The starting design was an antibody Fv directed at an HMA domain-containing protein from Archaeoglobales. The structures and binding effects described here, however plausible, were computed rather than measured.

Target sequence: MKVRLELSGLSCGGCIGVVKATLENAGAKVEKITLKEVEIEIEGDVEKYLKAIKEVGYDAKLKGKS

Starting design: VH: QVQLQESGPGLVKPSETLSLTCTVSGGSISSFRYVWTWIRQSPGKGLEWIGHIVVFGKPFYNPSLKSRLTISIDTSKTQFSLKLSSVTAADTAIYYCVREDTKTGLDIWGQGTMVTVSS VL: DIQMTQSPSSLSASVGDRVTITCQASQDIESALNWYQQKPGKAPKLLIYDASKLHTGVPSRFSGSGSGTDFTFTISSLQPEDIATYFCQHDYTIVSAFGGGTKVEIK

This is the structural model for those sequences.
Amino acid sequence: MKVRLELSGLSCGGCIGVVKATLENAGAKVEKITLKEVEIEIEGDVEKYLKAIKEVGYDAKLKGKS
Amino acid sequence: QVQLQESGPGLVKPSETLSLTCTVSGGSISSFRYVWTWIRQSPGKGLEWIGHIVVFGKPFYNPSLKSRLTISIDTSKTQFSLKLSSVTAADTAIYYCVREDTKTGLDIWGQGTMVTVSS
Amino acid sequence: DIQMTQSPSSLSASVGDRVTITCQASQDIESALNWYQQKPGKAPKLLIYDASKLHTGVPSRFSGSGSGTDFTFTISSLQPEDIATYFCQHDYTIVSAFGGGTKVEIK
Repeated sequence: MKVRLELSGLSCGGCIGVVKATLENAGAKVEKITLKEVEIEIEGDVEKYLKAIKEVGYDAKLKGKS
Repeated sequence: QVQLQESGPGLVKPSETLSLTCTVSGGSISSFRYVWTWIRQSPGKGLEWIGHIVVFGKPFYNPSLKSRLTISIDTSKTQFSLKLSSVTAADTAIYYCVREDTKTGLDIWGQGTMVTVSS
Repeated sequence: DIQMTQSPSSLSASVGDRVTITCQASQDIESALNWYQQKPGKAPKLLIYDASKLHTGVPSRFSGSGSGTDFTFTISSLQPEDIATYFCQHDYTIVSAFGGGTKVEIK
């Protein structure tokens, strides 16, 4: 299932790298990522990934499913 | 306090693999706050971002080098490394290992190591 | 790809002069722009991040401004120890890029 998350708290390319690594460690396939949003392919509940992003100091919310 | 030091051969033959290691001392390599980055500098291309790695993450590469590039991290040795295969004279540069602080920027640099690609 | 165009490529000024260096991004990068100083034979040193924020320990004579595509770096009163090459860097995407540099010399 492909999911788009709105990101906040990212100000740099390194921040994008951290969020990407965090999502991959939680089991997501990261399709696209910018300072403002990410598209991921996941199995199961999106809350797991939102929580993981918060644990590394950023914030995310569900923007849409496709 | 935190120091980065590049090591590896300064001379590499064309078509061979350039291999460098960065040793991180005086601090932890295991934080998500920091990103471990390779940058090179040459008279022809100036400063060029090569790629980076987050601890426990996959590396990300400059698309221009991606097909020849491997970056890895070894947390037990507090090191991260660069391999660039099939080198040419265009890869002659000073290579820097660099810490990126996600709150600021590229804040700690190694002193740099000159790598010459020559027969 | 985001290109950074930095100008001038070199300048010569007197001690006490105000020095201004500019960078232009090929697209909107918001405030994701950093400035570095590189003295001869040394690695670059971070001076300014997020367009205008001074890194710890950097003298207040250094400043940065701008957003979007146009950015300015200023040394309010040039000192002898400021002889260096200055670089801008966008930090907007995972792959970043540097400007071509500005060599600053004392007359």

Residues are numbered sequentially along each chain, not by an antibody convention. The Fv sat over a glycine-rich target helix and the loop leading into it. Heavy-chain V35, V54 and F60 lay along the helix from G14 to A21, while heavy-chain F32 reached target V56. In CDR-H3, E100 hydrogen-bonded to the backbone of target G14, and T102 rested against target G14 and C15. Light-chain D91 engaged target C12 and the G13 backbone, light-chain Y92 and I94 covered target L35 and I16, and light-chain E30 formed a salt bridge with target K36.

The first candidate combined heavy-chain F60->Y with light-chain Y92->K, and the predicted verdict was detrimental. The new tyrosine only grazed target K20, and the lysine largely gave up the contact with target L35. A charged, flexible side chain may cover leucine less well than a ring does, though either mutation could have contributed.

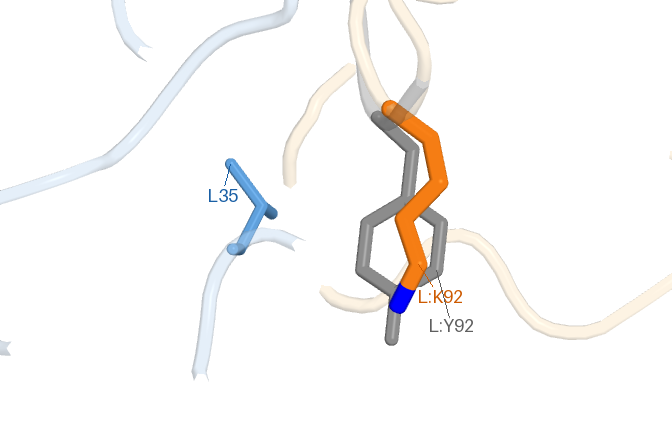
Light-chain Y92->K near target L35, with the old side chain gray, the new one orange and target residues blue. Here and below, any dashes link polar atoms that lie close in one sampled model; the discussion ignores those that don't recur across predictions.

The candidate with heavy-chain P59->A and F60->Y was predicted to bind more favorably than the starting design. Position 59 made no lasting target contact before or after, but Y60 now lay against target G17 as well as K20. Heavy-chain F56 and K58 gained contacts with target N25 and A21, while heavy-chain T102 lost G14. Removing the proline may have let CDR-H2 settle along the helix. Both mutations were carried forward in the best design so far, the incumbent.

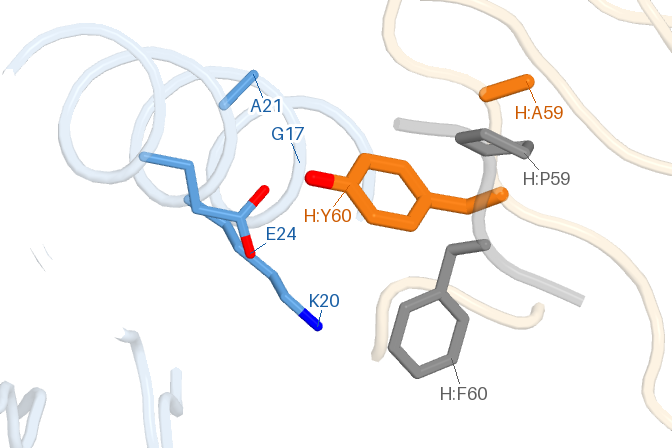
Heavy-chain F60->Y and P59->A with target G17, K20, A21 and E24.

Heavy-chain V35->T and F56->V, together with light-chain I94->T, were predicted to destabilize the complex severely. The original residues had covered target G14, T22 and N25, and I16 and G17, respectively. The variant could not be placed reliably on the target, so its contacts were unknown. Shrinking or adding polarity to three nonpolar contacts at once was a plausible cause.

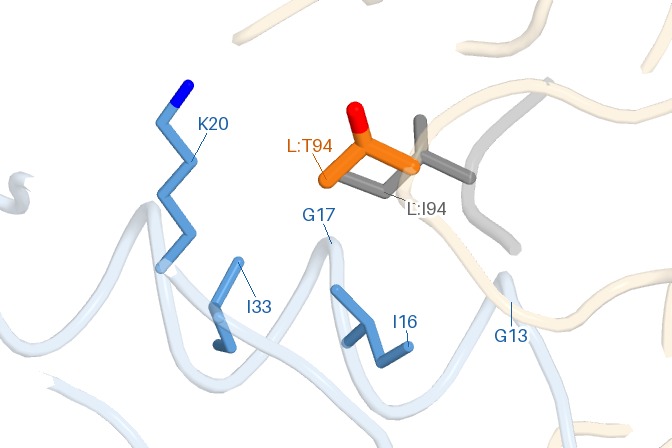
Light-chain I94->T with target G13, I16, G17, K20 and I33.

For heavy-chain T102->A with light-chain T93->G, the computed verdict was strongly detrimental. T102 had nestled against target C12 and C15, whereas T93 only brushed target G13 and I16. No dependable binding arrangement emerged. Alanine offers the cysteines less surface, and glycine may have loosened CDR-L3, but these effects could not be separated.

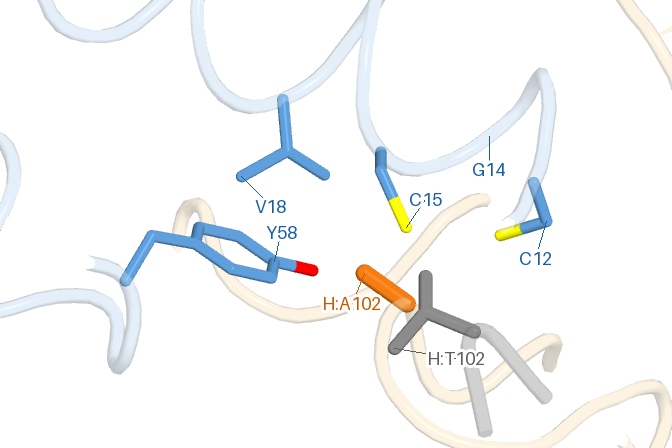
Heavy-chain T102->A with target C12, G14, C15, V18 and Y58.

The candidate carrying heavy-chain V54->R and light-chain Y92->F was modelled to bind far less favorably than the incumbent. Its position on the target was uncertain. V54 had fitted against target G17 and V18, a close, nonpolar spot that would seem to leave little room for arginine. The tyrosine beside target L35 lost only its hydroxyl, although that change was not tested alone.

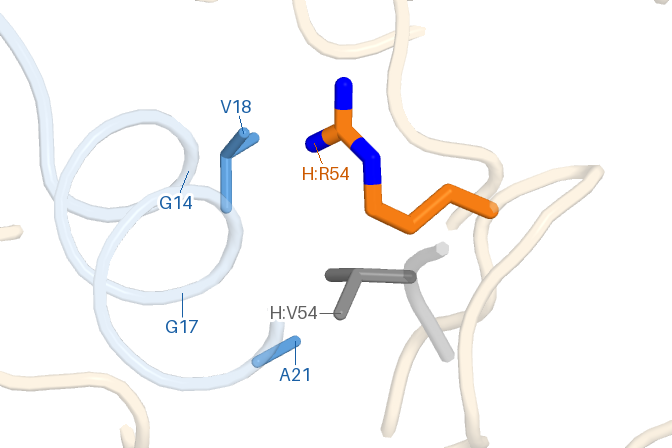
Heavy-chain V54->R with target G14, G17, V18 and A21.

Heavy-chain F56->Y with light-chain D91->E gave a less stable predicted complex. Y56 kept target T22 and N25 and added A21, while E91 reproduced the aspartate's contacts with target C12 and the G13 backbone. Further contacts appeared elsewhere, so the interface did not explain the decline.

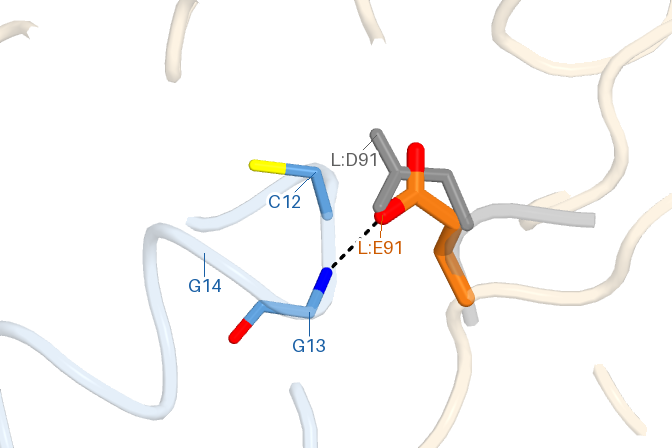
Light-chain D91->E with target C12, G13 and G14.

Heavy-chain V54->T, made alone, was predicted to be detrimental. Threonine kept target V18 but lost G17, and nearby contacts shifted, with heavy-chain T102 trading target C12 for G14. Because threonine is about the size of valine, the result suggested a need for nonpolar character here. Glycine leaves the helix surface open to close packing, which a methyl group may exploit better than a hydroxyl.

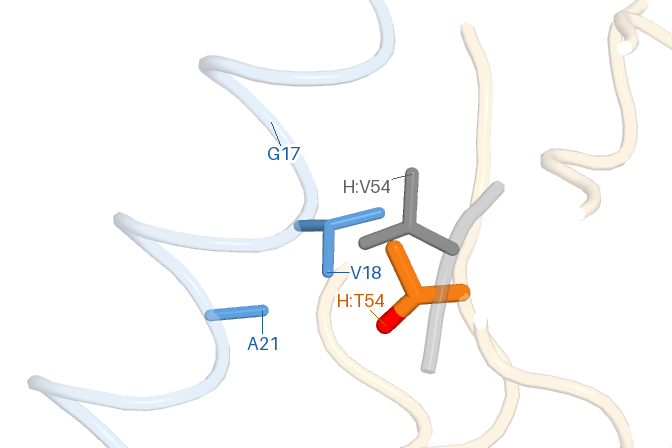
Heavy-chain V54->T with target G17, V18 and A21.

The candidate combining heavy-chain F32->H and F56->L with light-chain A32->V was computed to bind more favorably than the incumbent. H32 retained target V56, and L56 shifted from target T22 and N25 to A21 and T22. Light-chain V32 lightly touched target C12 and L35 in addition to S11. Heavy-chain T102 also gained a backbone hydrogen bond to target S11 and regained G14. The fit around the cysteine loop may have improved, though no single mutation could be credited. All three entered the incumbent.

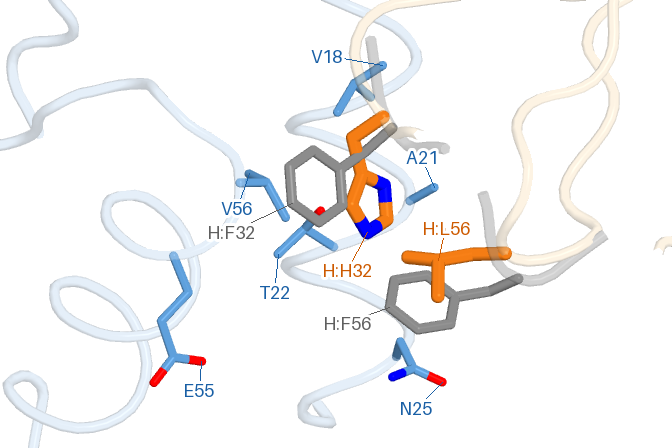
Heavy-chain F56->L and F32->H with target V18, A21, T22, N25, E55 and V56.

Heavy-chain T102->N, joined by light-chain V32->L and T93->F, greatly destabilized the predicted complex. N102 kept target S11 and C15 and formed a hydrogen bond to Y58, but lost C12 and G14. L32 pressed against target S11 and L35, F93 remained peripheral, and heavy-chain V54 lost target G17. The new polar contact apparently did not make up for the lost packing or the added bulk.

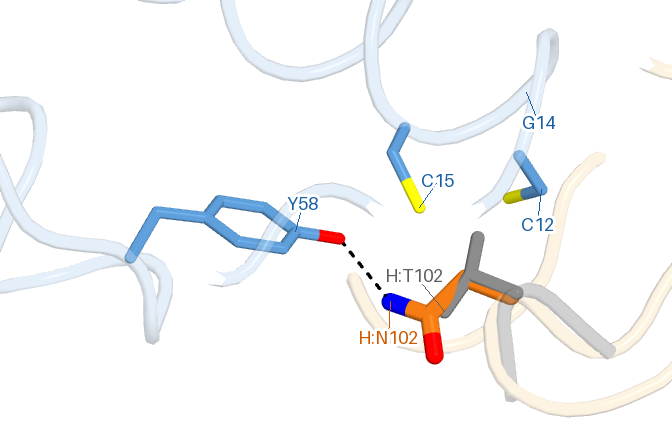
Heavy-chain T102->N with target C12, G14, C15 and Y58.

Light-chain E30->D was computed to be inconsequential, and the incumbent stayed. The shorter aspartate no longer formed the salt bridge to target K36. That bridge probably contributed little, as is common for charge pairs that compete with water.

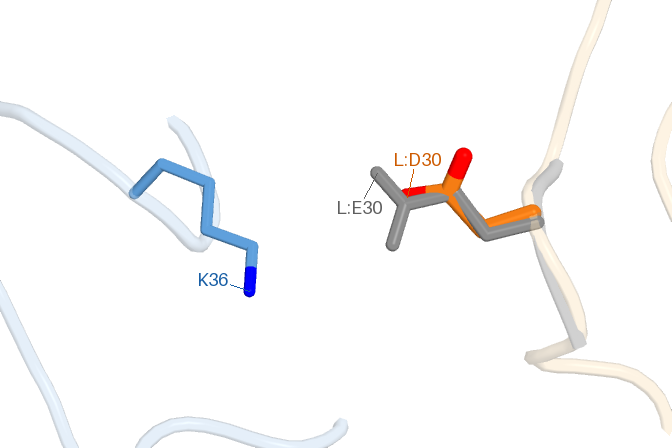
Light-chain E30->D with target K36.

The candidate with light-chain D91->M and I94->S was predicted to bind less favorably than the incumbent. M91 kept the backbone-to-backbone hydrogen bond with target G13 but lost the other G13 bond and the contact with C12. Serine only skimmed the helix where isoleucine had covered target I16 and G17, and heavy-chain T102 also lost target C12. Poorer coverage of this largely nonpolar patch was a likely cause.

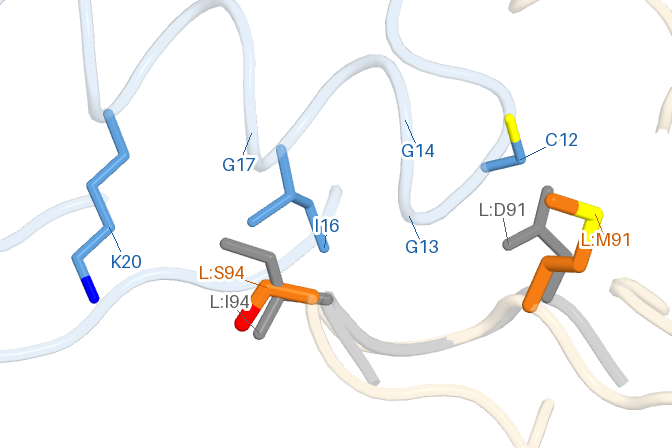
Light-chain D91->M and I94->S with target C12, G13, G14, I16, G17 and K20.

Heavy-chain E100->L was predicted to stabilize the complex. Leucine gave up the hydrogen bond to the target G14 backbone and made only glancing contact with C12 and G14. Heavy-chain H32 gained target V18, and heavy-chain Y60 formed a hydrogen bond to the G17 backbone, while heavy-chain T102 lost G14 and light-chain D91 lost one G13 bond. Keeping a carboxylate partly out of water may have cost more than its hydrogen bond repaid, and leucine may also have helped seat the neighboring loops. L100 joined the incumbent.

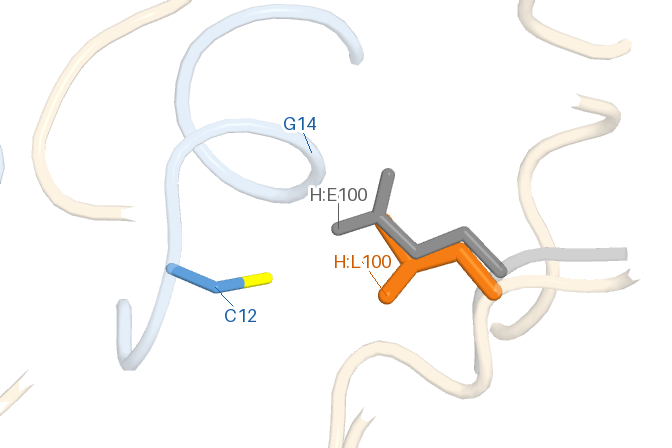
Heavy-chain E100->L with target C12 and G14.

The predicted verdict on heavy-chain T102->I with light-chain I94->L was detrimental. I102 preserved the threonine's contacts and added target G14, while L94 kept target I16 but exchanged G17 for K20. Leucine's different branching may have suited the glycine surface less well, but the contacts gave no clear explanation.

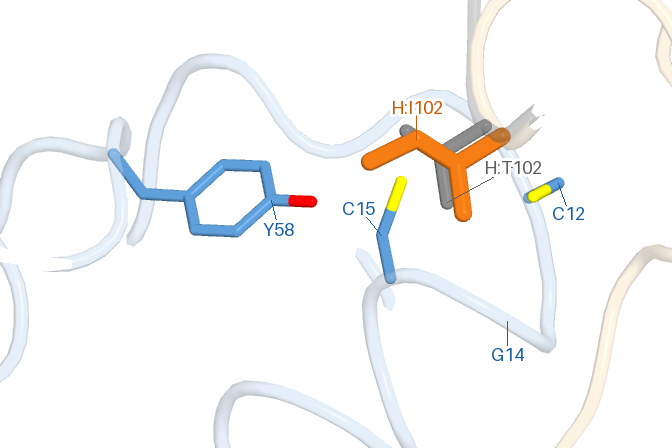
Heavy-chain T102->I with target C12, G14, C15 and Y58.

Light-chain Y92->H was modelled to bind about as favorably as the incumbent and was not retained. Histidine still lay against target L35, although light-chain V32 lost a contact with target C12. A smaller ring seemed sufficient to cover the leucine.

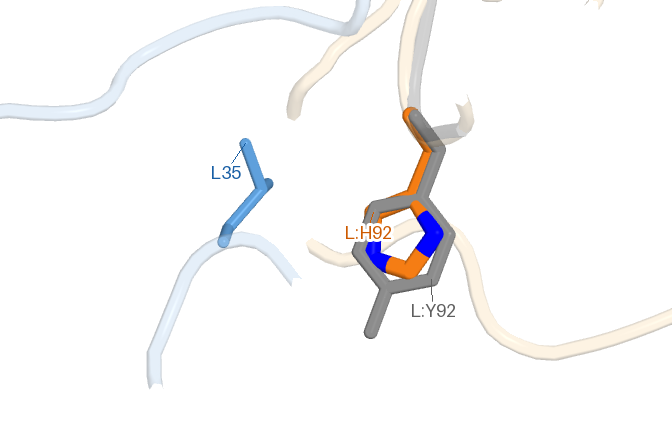
Light-chain Y92->H with target L35.

Heavy-chain L100->I destabilized the predicted complex. Isoleucine lost even the faint contacts with target C12 and G14. Heavy-chain H32, V54 and L56 lost target V18, G17 and T22, respectively, while CDR-H2 gained contacts farther along the helix, at A21, E24 and N25. Removing charge was therefore probably not the whole benefit of leucine, since branching close to the backbone appeared to shift how the heavy chain sat.

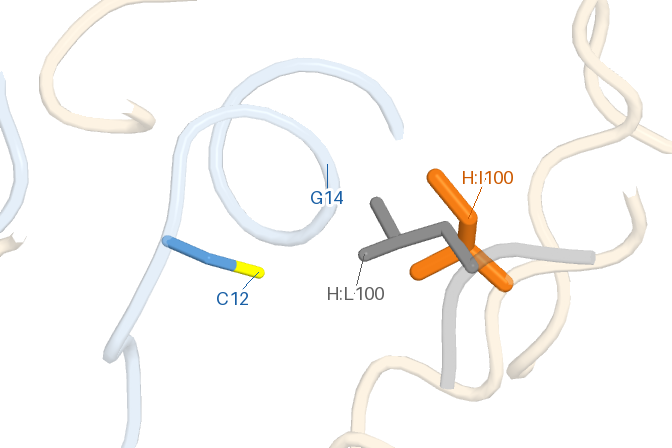
Heavy-chain L100->I with target C12 and G14.

The best design overall carried heavy-chain F32->H, F56->L, P59->A, F60->Y and E100->L, with light-chain A32->V. It was predicted to bind far better than the start, and its interface was modelled with confidence.

Final design: VH: QVQLQESGPGLVKPSETLSLTCTVSGGSISSHRYVWTWIRQSPGKGLEWIGHIVVLGKAYYNPSLKSRLTISIDTSKTQFSLKLSSVTAADTAIYYCVRLDTKTGLDIWGQGTMVTVSS VL: DIQMTQSPSSLSASVGDRVTITCQASQDIESVLNWYQQKPGKAPKLLIYDASKLHTGVPSRFSGSGSGTDFTFTISSLQPEDIATYFCQHDYTIVSAFGGGTKVEIK

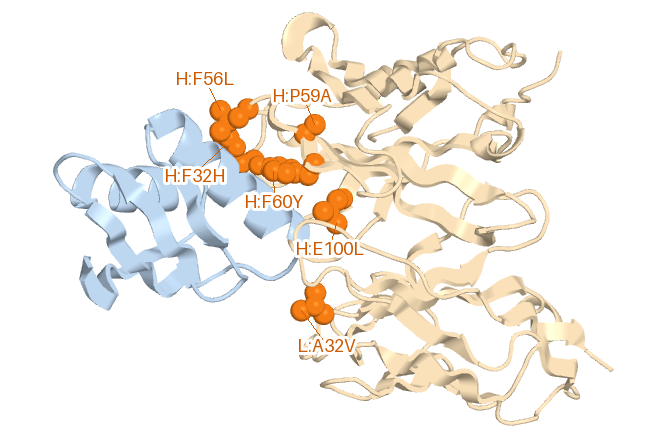
The whole final complex, with the target pale blue, the binder pale orange and side chains that differ from the start shown as orange spheres.

The predictions favored close, mostly nonpolar coverage of the target helix from G14 to T22, anchored by backbone hydrogen bonds at S11, G13 and G17. The clearest preferences, isolated by single mutations, were valine over threonine at heavy-chain 54 and leucine over glutamate or isoleucine at heavy-chain 100. Evidence from combined mutations supported compact heavy-chain V35 and T102 near target G14 and the cysteines, light-chain D91 at G13, and light-chain I94 over I16 and G17. It also supported heavy-chain H32, L56, A59 and Y60 around the helix, with light-chain V32 beside target C12.

The edges were more forgiving, with either tyrosine or histidine serving at light-chain 92 and the salt bridge to target K36 appearing dispensable. The predictions argued against polar or charged replacements for the residues packed on the helix, and against giving up close packing around target C12 and G17 merely to add contacts elsewhere.